Biochemist: The target is CopZ, a copper chaperone from Enterococcus. What is the site like?

Structural biologist: It spans helices, strands and loops, with a cluster of acidic side chains beside a small hydrophobic patch. All structures and binding outcomes here are computed predictions, not measurements.

Biochemist: The target sequence is: MMKQELQITGMSCQNCVKHVEQAITALPGIKKAKVSLEKQEARVTYDDTQLAEEAIEQQINTTTHYRAKIIKTKRSLF

The starting antibody Fv, numbered sequentially along each chain, is: VH: EVQLVESGGGLVQPGGSLRLSCAASGFSISDVSMHWVRQSPGKGLEWVARISFIFDSTRYADSVKGRFTISADTSKNTAYLQMNSLRAEDTAIYYCSRLGNSSGELESYWGQGTLVTVSS VL: DIQMTQSPILLSASVGDRVTITCRASQDIYSLLAWYQQRTNGSPRLLIYSASTRASGVPSRFSGSRSGTDFTLTISSLQPEDEADYYCQQLVRLPYTFGAGTKVEIK

Modelled complex:
């Protein structure tokens, strides 16, 4: 299981949250999707043997007018 | 603007080794996943390996697992493919690529390729 | 692994013709499909991503569509510079897989 965080630009209401959640959960291998209007973020747990890491970002950007970008976590220096 | 330049291909005997390089410019490889894809007359286009700097992880096609290693030096903005225990079936043009990017970000882009020939 | 079955293998057409290339996925890949053009001695060039969205700088005569697991690349009026090999690729999961290609010839 992999966990991914995405920044979601353009959400202004709970209907926006629902729309993003629906786009994510339509994909295979999604185990959990938690979308925060306040943080403008999504946290997704998925099976990386069924879903490539870039697919969630592409799905949101293709099927909605919001803009998703994977949040890079700094874990190493260099 | 965006360039990907592969190098290090050549003629090598079965069982030999080669190291391919992919020098990137116009973007930072630390912002994307970098992939190697190869092309041969017999098998067409075949995904080989991916390095993800977002998740600090690597993935390999079953056909190369245990023989090939993808790596990178982000300070040189360069990805690498170390190929060991080469077989005739590894003969192909090898491309590096940033695959799977969406509109308005980093669109998919492929280098010019480098030829690897594995022959006695 | 997801198989991508592409047809036809070879297509011969005249300048100005409408050309259609199809690609069928062995399972649902949603709209996560790209089309590439590869000219002789060139590398793959992205034409269409997300099944139907043209990449930057791609002429408007190229379009993509999806019906379930069937995907179509259409060239509305074939030009001499469109002579090339064309490939589809699924982007749902690793290993990424490609169609076997369609060679488009001018004649």
């Amino acid at each position: 299981m992999m966990k991914q965080e995405l920044q979601i630009t353009g959400m202004s209401c709970q209907n926006c949250v629902k729309h993003v959640e629906q786009a994510i959960t339509a994909l295979p291998g999604i185990k959990k999707a938690k979308v925060s209007l306040e943080k403008q973020e999504a946290r997704v747990t998925y099976d990386d043997t069924q879903l490539a890491e870039e697919a969630i970002e592409q799905q949101i950007n293709t099927t909605t007018h919001y803009r998703a970008k994977i949040i890079k976590t700094k874990r190493s220096l260099f | 603007e965006v360039q990907l330049v592969e190098s290090g291909g050549g003629l090598v005997q079965p069982g030999g080794s080669l190291r391919l390089s992919c020098a990137a410019s116009g973007f930072s490889i630390s912002d994307v996943s970098m992939h190697w894809v190869r092309q041969s007359p017999g098998k067409g286009l075949e995904w080989v390996a991916r390095i993800s700097f977002i998740f600090d992880s690597t993935r390999y096609a079953d056909s190369v697992k245990g023989r090939f290693t993808i790596s990178a030096d982000t300070s040189k903005n360069t990805a690498y493919l170390q190929m060991n225990s080469l077989r005739a079936e590894d003969t192909a043009i090898y491309y590096c690529s940033r695959l799977g990017n969406s509109s308005g970000e980093l669109e998919s882009y492929w280098g010019q390729g480098t030829l690897v020939t594995v022959s006695s | 692994d997801i198989q991508m079955t592409q047809s036809p293998i070879l297509l011969s057409a005249s300048v100005g013709d409408r050309v259609t290339i199809t690609c069928r996925a062995s399972q649902d890949i949603y709209s996560l499909l790209a089309w590439y053009q590869q000219r002789t001695n060139g590398s793959p060039r992205l034409l269409i991503y997300s099944a139907s969205t043209r990449a930057s700088g791609v002429p408007s005569r190229f379009s993509g569509s999806r019906s379930g697991t069937d995907f179509t690349l259409t060239i509305s009026s074939l030009q001499p510079e469109d002579e090339a090999d064309y490939y589809c690729q699924q982007l749902v999961r690793l290993p990424y897989t490609f169609g076997a290609g369609t060679k488009v010839e001018i004649k």

Let's mark binder residues VH or VL and leave the target's unmarked. How do the two meet?

Structural biologist: VH Arg50 and VH Arg59 form salt bridges with Glu53 and Asp48 respectively, and hydrogen bonds surround Glu53 and Glu54. VH Ile54 and VH Phe55 rest against the strands, while the VL loops cover Pro28, Leu51 and Ala55.

Biochemist: What happens with VL L32N in CDR-L1 and VL R93Y in CDR-L3?

Structural biologist: That variant ranks far worse than the start, which remains the running best. VL Leu32 originally lies against Ala55 and Gln58, and VL Arg93 against Gln50 and Leu51. The variant cannot be placed reliably, so its contacts are unknown and neither replacement can be singled out.

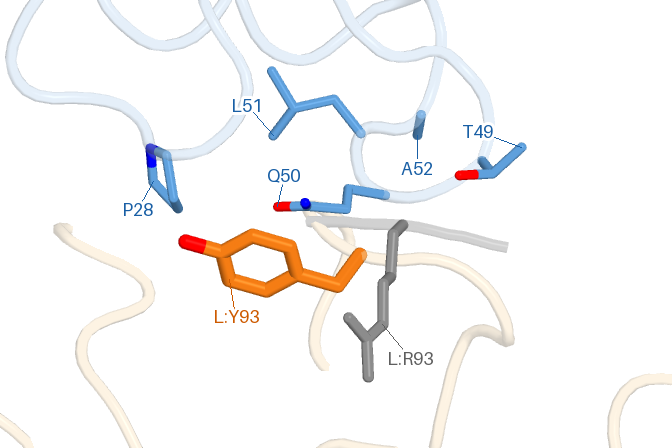
VL R93Y near Gln50 and Leu51, with the old side chain gray, the new one orange and target residues blue. Only one of the repeated predictions is pictured each time, with dashes for its possible hydrogen bonds; some don't hold up in repeat predictions, and the text doesn't count them.

Biochemist: And VH S103G, in CDR-H3?

Structural biologist: It ranks better and becomes the running best. The serine has no stable contact, whereas the glycine backbone hydrogen-bonds to Glu57. VH His35 gains a bond to Glu54, although VL Leu32 leaves Ala55. Glycine's flexibility may let the loop settle more comfortably.

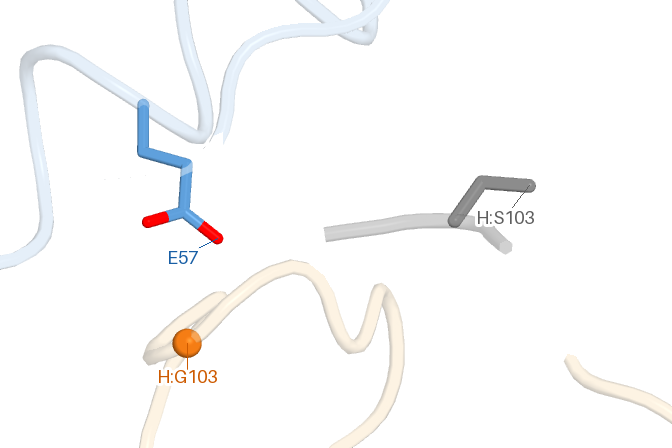
VH S103G near Glu57, with the old binder overlaid on the new pose.

Biochemist: Keeping that glycine, what does VH I54R do in CDR-H2?

Structural biologist: The rank is essentially unchanged, so isoleucine stays. Its packing against Ile70 gives way to a glancing arginine contact with Ile71. VH Phe53 gains contacts with Glu53, Ile71 and Lys72, perhaps offsetting losses that include the bond from VH Ser52 to Glu53.

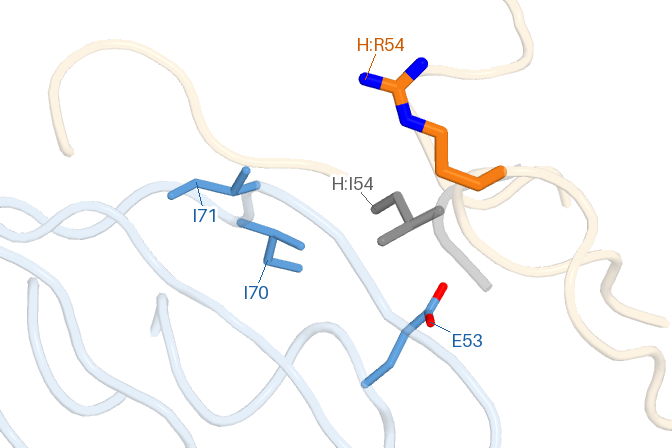
VH I54R beside Glu53, Ile70 and Ile71.

Biochemist: How about VH F55Y, next along that loop, with VL R93G?

Structural biologist: The pair is far inferior by the score. Tyrosine trades Met2 for Gln4, Glu54, Ile70 and Thr73, while VH Ser33 and VH Ser52 lose their bonds to Glu53. Glycine cannot reproduce the arginine's packing along Gln50 and Leu51. Either replacement could be responsible.

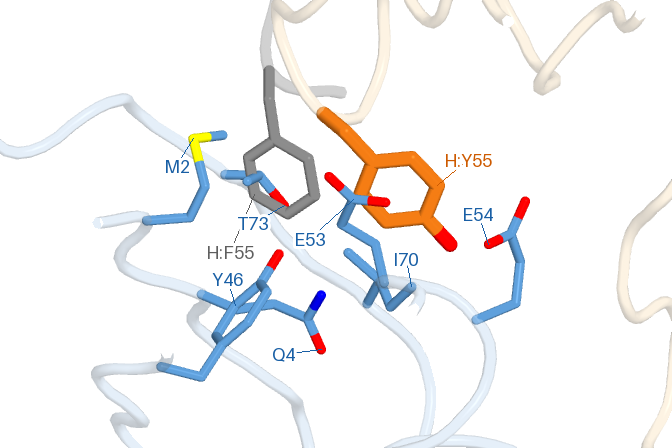
VH F55Y among Met2, Gln4, Glu53, Glu54, Ile70 and Thr73.

Biochemist: What of VH F55L with VH G103S?

Structural biologist: This ranks far worse. Leucine keeps Met2 and Glu53 and adds Thr73, but VH His35 loses its bond to Glu54. The restored serine still makes the backbone bond to Glu57, so that bond alone hardly explains glycine's advantage. The contacts leave the size of this drop unexplained.

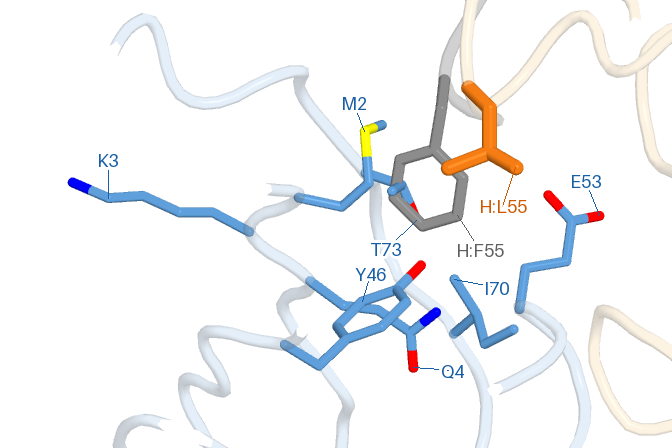
VH F55L near Met2, Glu53 and Thr73.

Biochemist: Suppose CDR-H2 takes VH D56N and VH R59N.

Structural biologist: Then it ranks worse. The aspartate only grazes Arg75, and its replacement has no steady partner. VH Arg59 holds Asp48 by a salt bridge and a bond to its backbone, whereas the shorter, neutral asparagine scarcely reaches it. That seems the likelier cost, though VH Ile54 also loses Ile70.

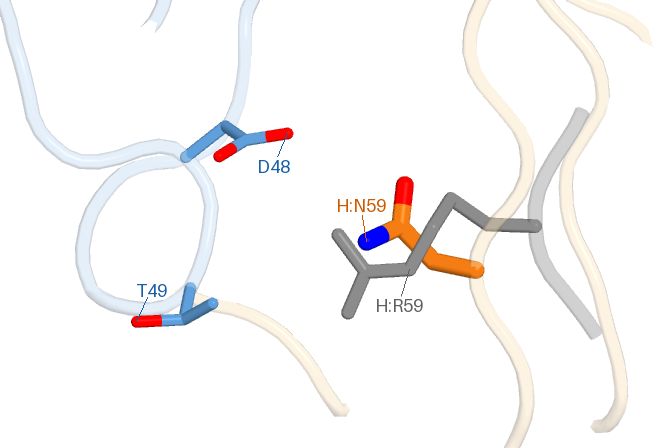
VH R59N beside Asp48 and Thr49.

Biochemist: And VH F55L combined with VH G104R in CDR-H3?

Structural biologist: By the score, it is far inferior to the running best. The glycine's backbone bond to Glu57 disappears, and the new arginine brushes Arg67, a like charge. Leucine exchanges Met2 for Glu54 and Ile70, and the bonds around Glu53 rearrange, so several causes are plausible.

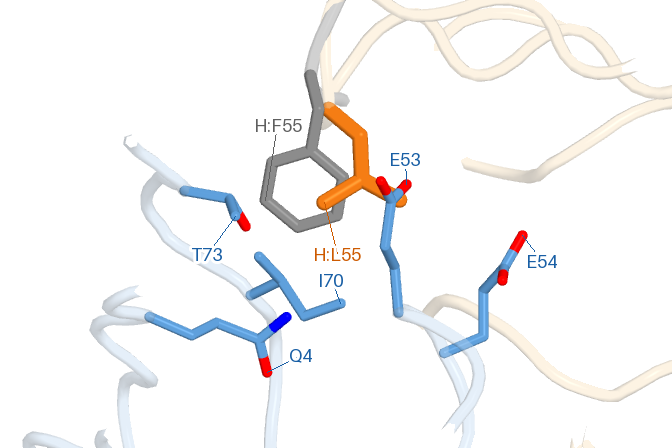
VH F55L near Glu53, Glu54 and Ile70, with the old binder overlaid on the new pose.

Biochemist: How does VL Y96K, in CDR-L3, fare?

Structural biologist: It ranks worse. Tyrosine both covers Ala52 and hydrogen-bonds to Glu54. Lysine makes a salt bridge with Glu54 but gives up Ala52, and VH His35 and VL Ser50 lose hydrogen bonds. Despite gains elsewhere, complementary charge apparently cannot replace the ring's fit.

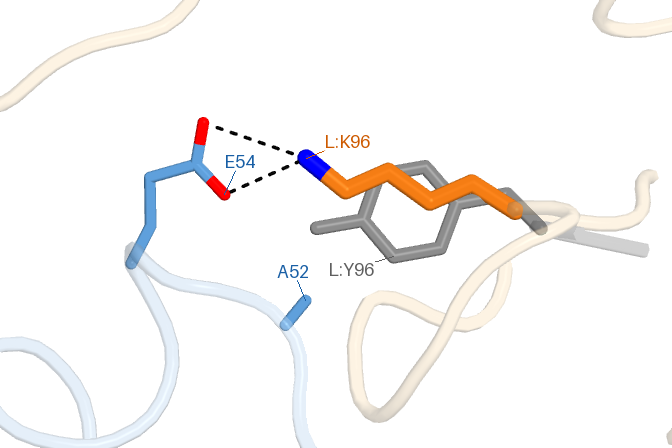
VL Y96K beside Ala52 and Glu54.

Biochemist: What about VH N101T and VH E105L, both in CDR-H3?

Structural biologist: Together they rank far worse. The asparagine lightly touches Glu57 and Gln58, while threonine settles against Gln58. The glutamate has no stable partner, and leucine merely skims Glu57. Leaving a hydrophobic side chain exposed might cost something, but the contacts offer no clear explanation.

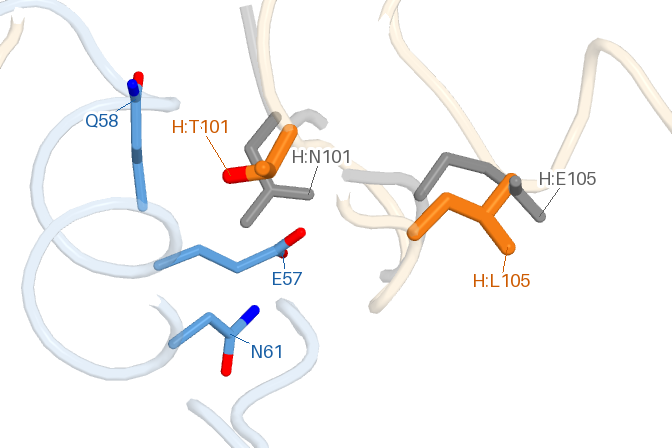
VH N101T and VH E105L near Glu57, Gln58 and Asn61.

Biochemist: And VL L32F in CDR-L1 with VL V92I in CDR-L3?

Structural biologist: This variant is superior by the score, and both replacements join VH Gly103 in the running best. Phenylalanine keeps the leucine's contact with Gln58 and adds Leu27 and Ala55. Isoleucine preserves the valine's backbone bond with Ala52 while reaching Pro28 and Leu51. The larger side chains probably cover the hydrophobic patch more fully, though their contributions cannot be separated.

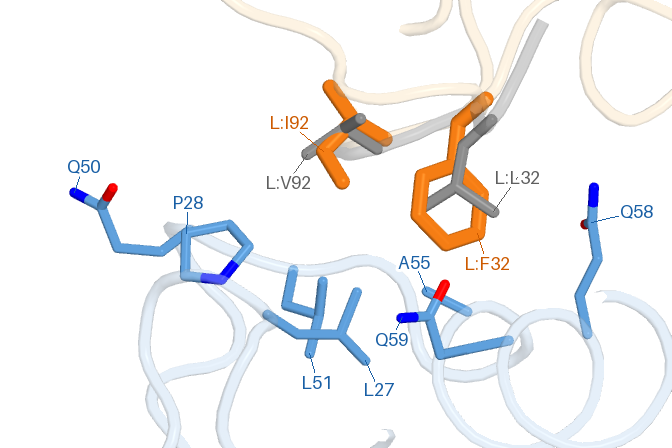
VL V92I and VL L32F among Leu27, Pro28, Leu51, Ala55 and Gln58.

Biochemist: On that background, what do VH F55L and VH E105L give?

Structural biologist: A variant that ranks worse. VH Phe55 now spans Met2, Lys3, Gln4 and Glu53, but leucine meets only Glu53 and Thr73. VH Leu105 again just skims Glu57, where the glutamate has no lasting contact. Reduced strand coverage may contribute, but so may the CDR-H3 replacement.

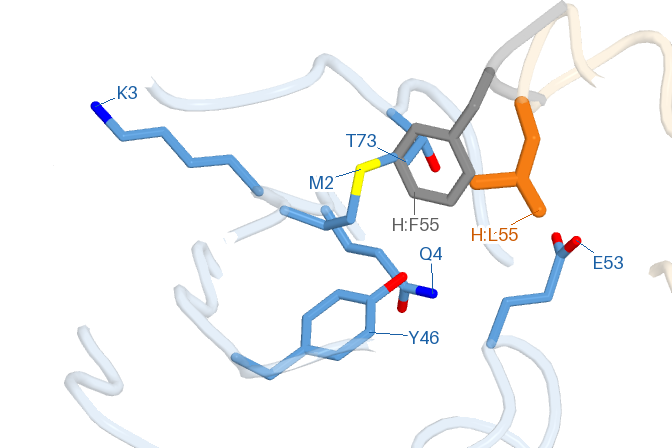
VH F55L among Met2, Lys3, Gln4, Glu53 and Thr73.

Biochemist: What about VH I54R with VL Y30L in CDR-L1?

Structural biologist: It ranks about level, and neither is kept. Arginine again swaps Ile70 for a faint touch on Ile71, and leucine leans on Leu27 where tyrosine covers Pro28. VH Arg50 loses its salt bridge to Glu53, possibly balanced by new bonds from VH His35 and VH Phe53.

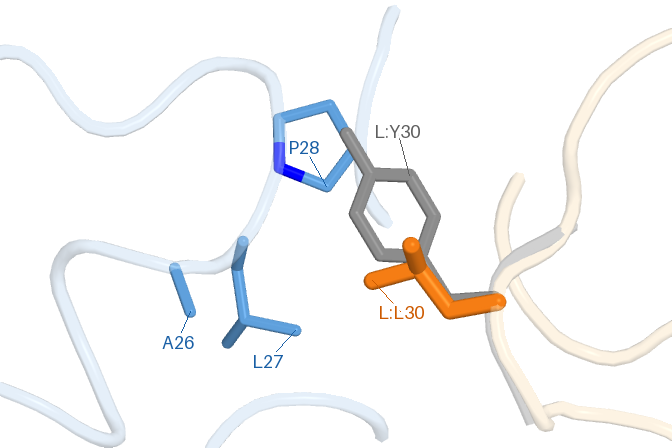
VL Y30L near Ala26, Leu27 and Pro28.

Biochemist: And VL Y30L alone?

Structural biologist: The score is much the same, so tyrosine stays. Contact shifts from Pro28 to Leu27, and VL Ile92 loses Leu51. One nonpolar contact seems about as useful as another here.

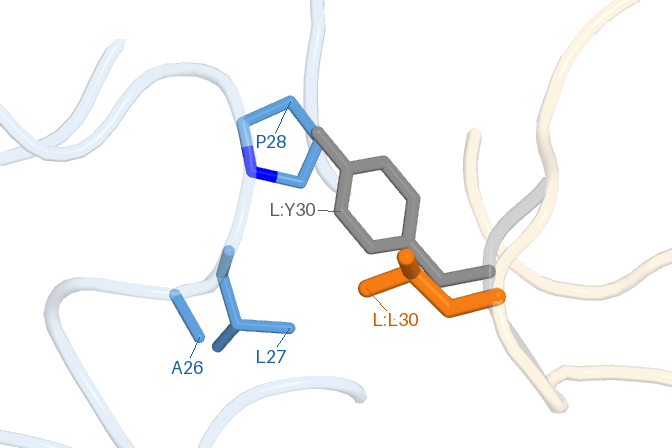
VL Y30L beside Ala26, Leu27 and Pro28.

Biochemist: How does VL Y30Q do with VH L106G in CDR-H3?

Structural biologist: It roughly ties with the running best and is not carried forward. Glutamine replaces the packing against Pro28 with a hydrogen bond to the Ala26 backbone. VH Leu106 only grazes Gln58, so glycine, with no steady contact, presumably forfeits little.

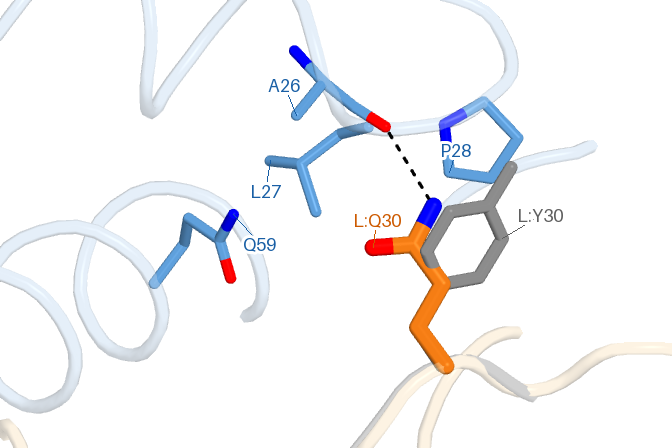
VL Y30Q near Ala26, Leu27, Pro28 and Gln59.

Biochemist: What does VH G104S do?

Structural biologist: It is inferior by the score. Glycine lies lightly against Asn61 and Arg67, whereas serine holds neither, and VH Asn101 stops packing against Glu57. The loop may need a shape that glycine adopts most easily, which would also fit the earlier arginine variant.

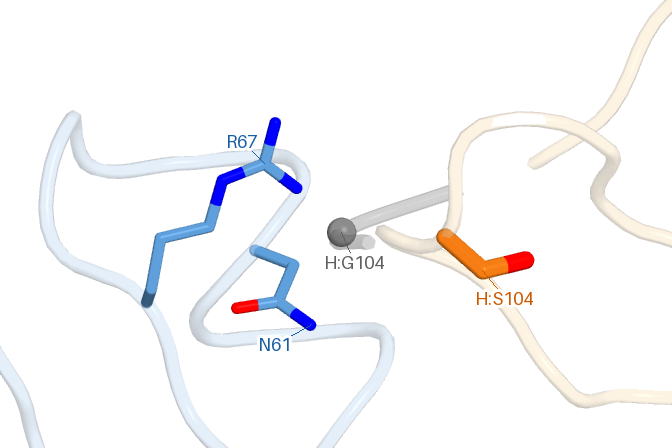
VH G104S beside Asn61 and Arg67.

Biochemist: And VH H35L, in CDR-H1, with VH F55L?

Structural biologist: They rank about the same as the running best, which stands. The histidine's marginal contact with Glu54 vanishes, and VH Leu55 again keeps Glu53 while trading Met2, Lys3 and Gln4 for Thr73. Either losing the ring costs little here or VH Leu35 compensates in a way the contacts don't show.

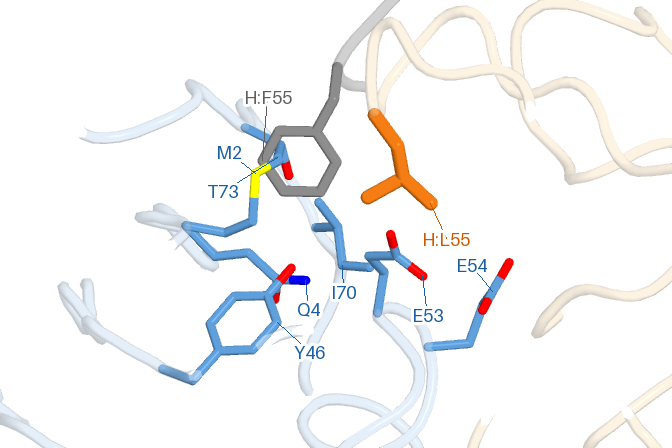
VH F55L among Met2, Gln4, Glu53 and Thr73.

Biochemist: Which design comes out best overall?

Structural biologist: The one carrying VH S103G, VL L32F and VL V92I. It ranks far better than the start, and its interface is confidently predicted.

Its sequence is: VH: EVQLVESGGGLVQPGGSLRLSCAASGFSISDVSMHWVRQSPGKGLEWVARISFIFDSTRYADSVKGRFTISADTSKNTAYLQMNSLRAEDTAIYYCSRLGNSGGELESYWGQGTLVTVSS VL: DIQMTQSPILLSASVGDRVTITCRASQDIYSFLAWYQQRTNGSPRLLIYSASTRASGVPSRFSGSRSGTDFTLTISSLQPEDEADYYCQQLIRLPYTFGAGTKVEIK

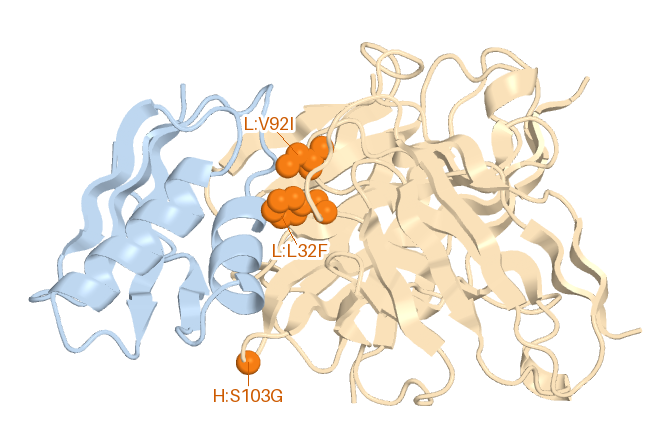
The whole final complex, with the target pale blue, the binder pale orange and side chains that differ from the start as orange spheres.

Biochemist: So what does this target want from a binder?

Structural biologist: The predictions favor well-placed partners for its acids: arginines at VH 50 and 59 for Glu53 and Asp48, serines at VH 33 and 52 around Glu53, and tyrosine at VL 96 for Glu54. They also favor bulky nonpolar side chains at VL 32 and 92 together over the hydrophobic patch, with VL Arg93 alongside, and glycines at VH 103 and 104. Phenylalanine is the safer choice at VH 55, though no variant isolates it, while VH 54 and VL 30 tolerate the alternatives tried.

They argue against adding side chains at those glycines, exchanging the VL Tyr96 ring for lysine and, less certainly, giving up the Asp48 salt bridge or putting leucine at VH 105.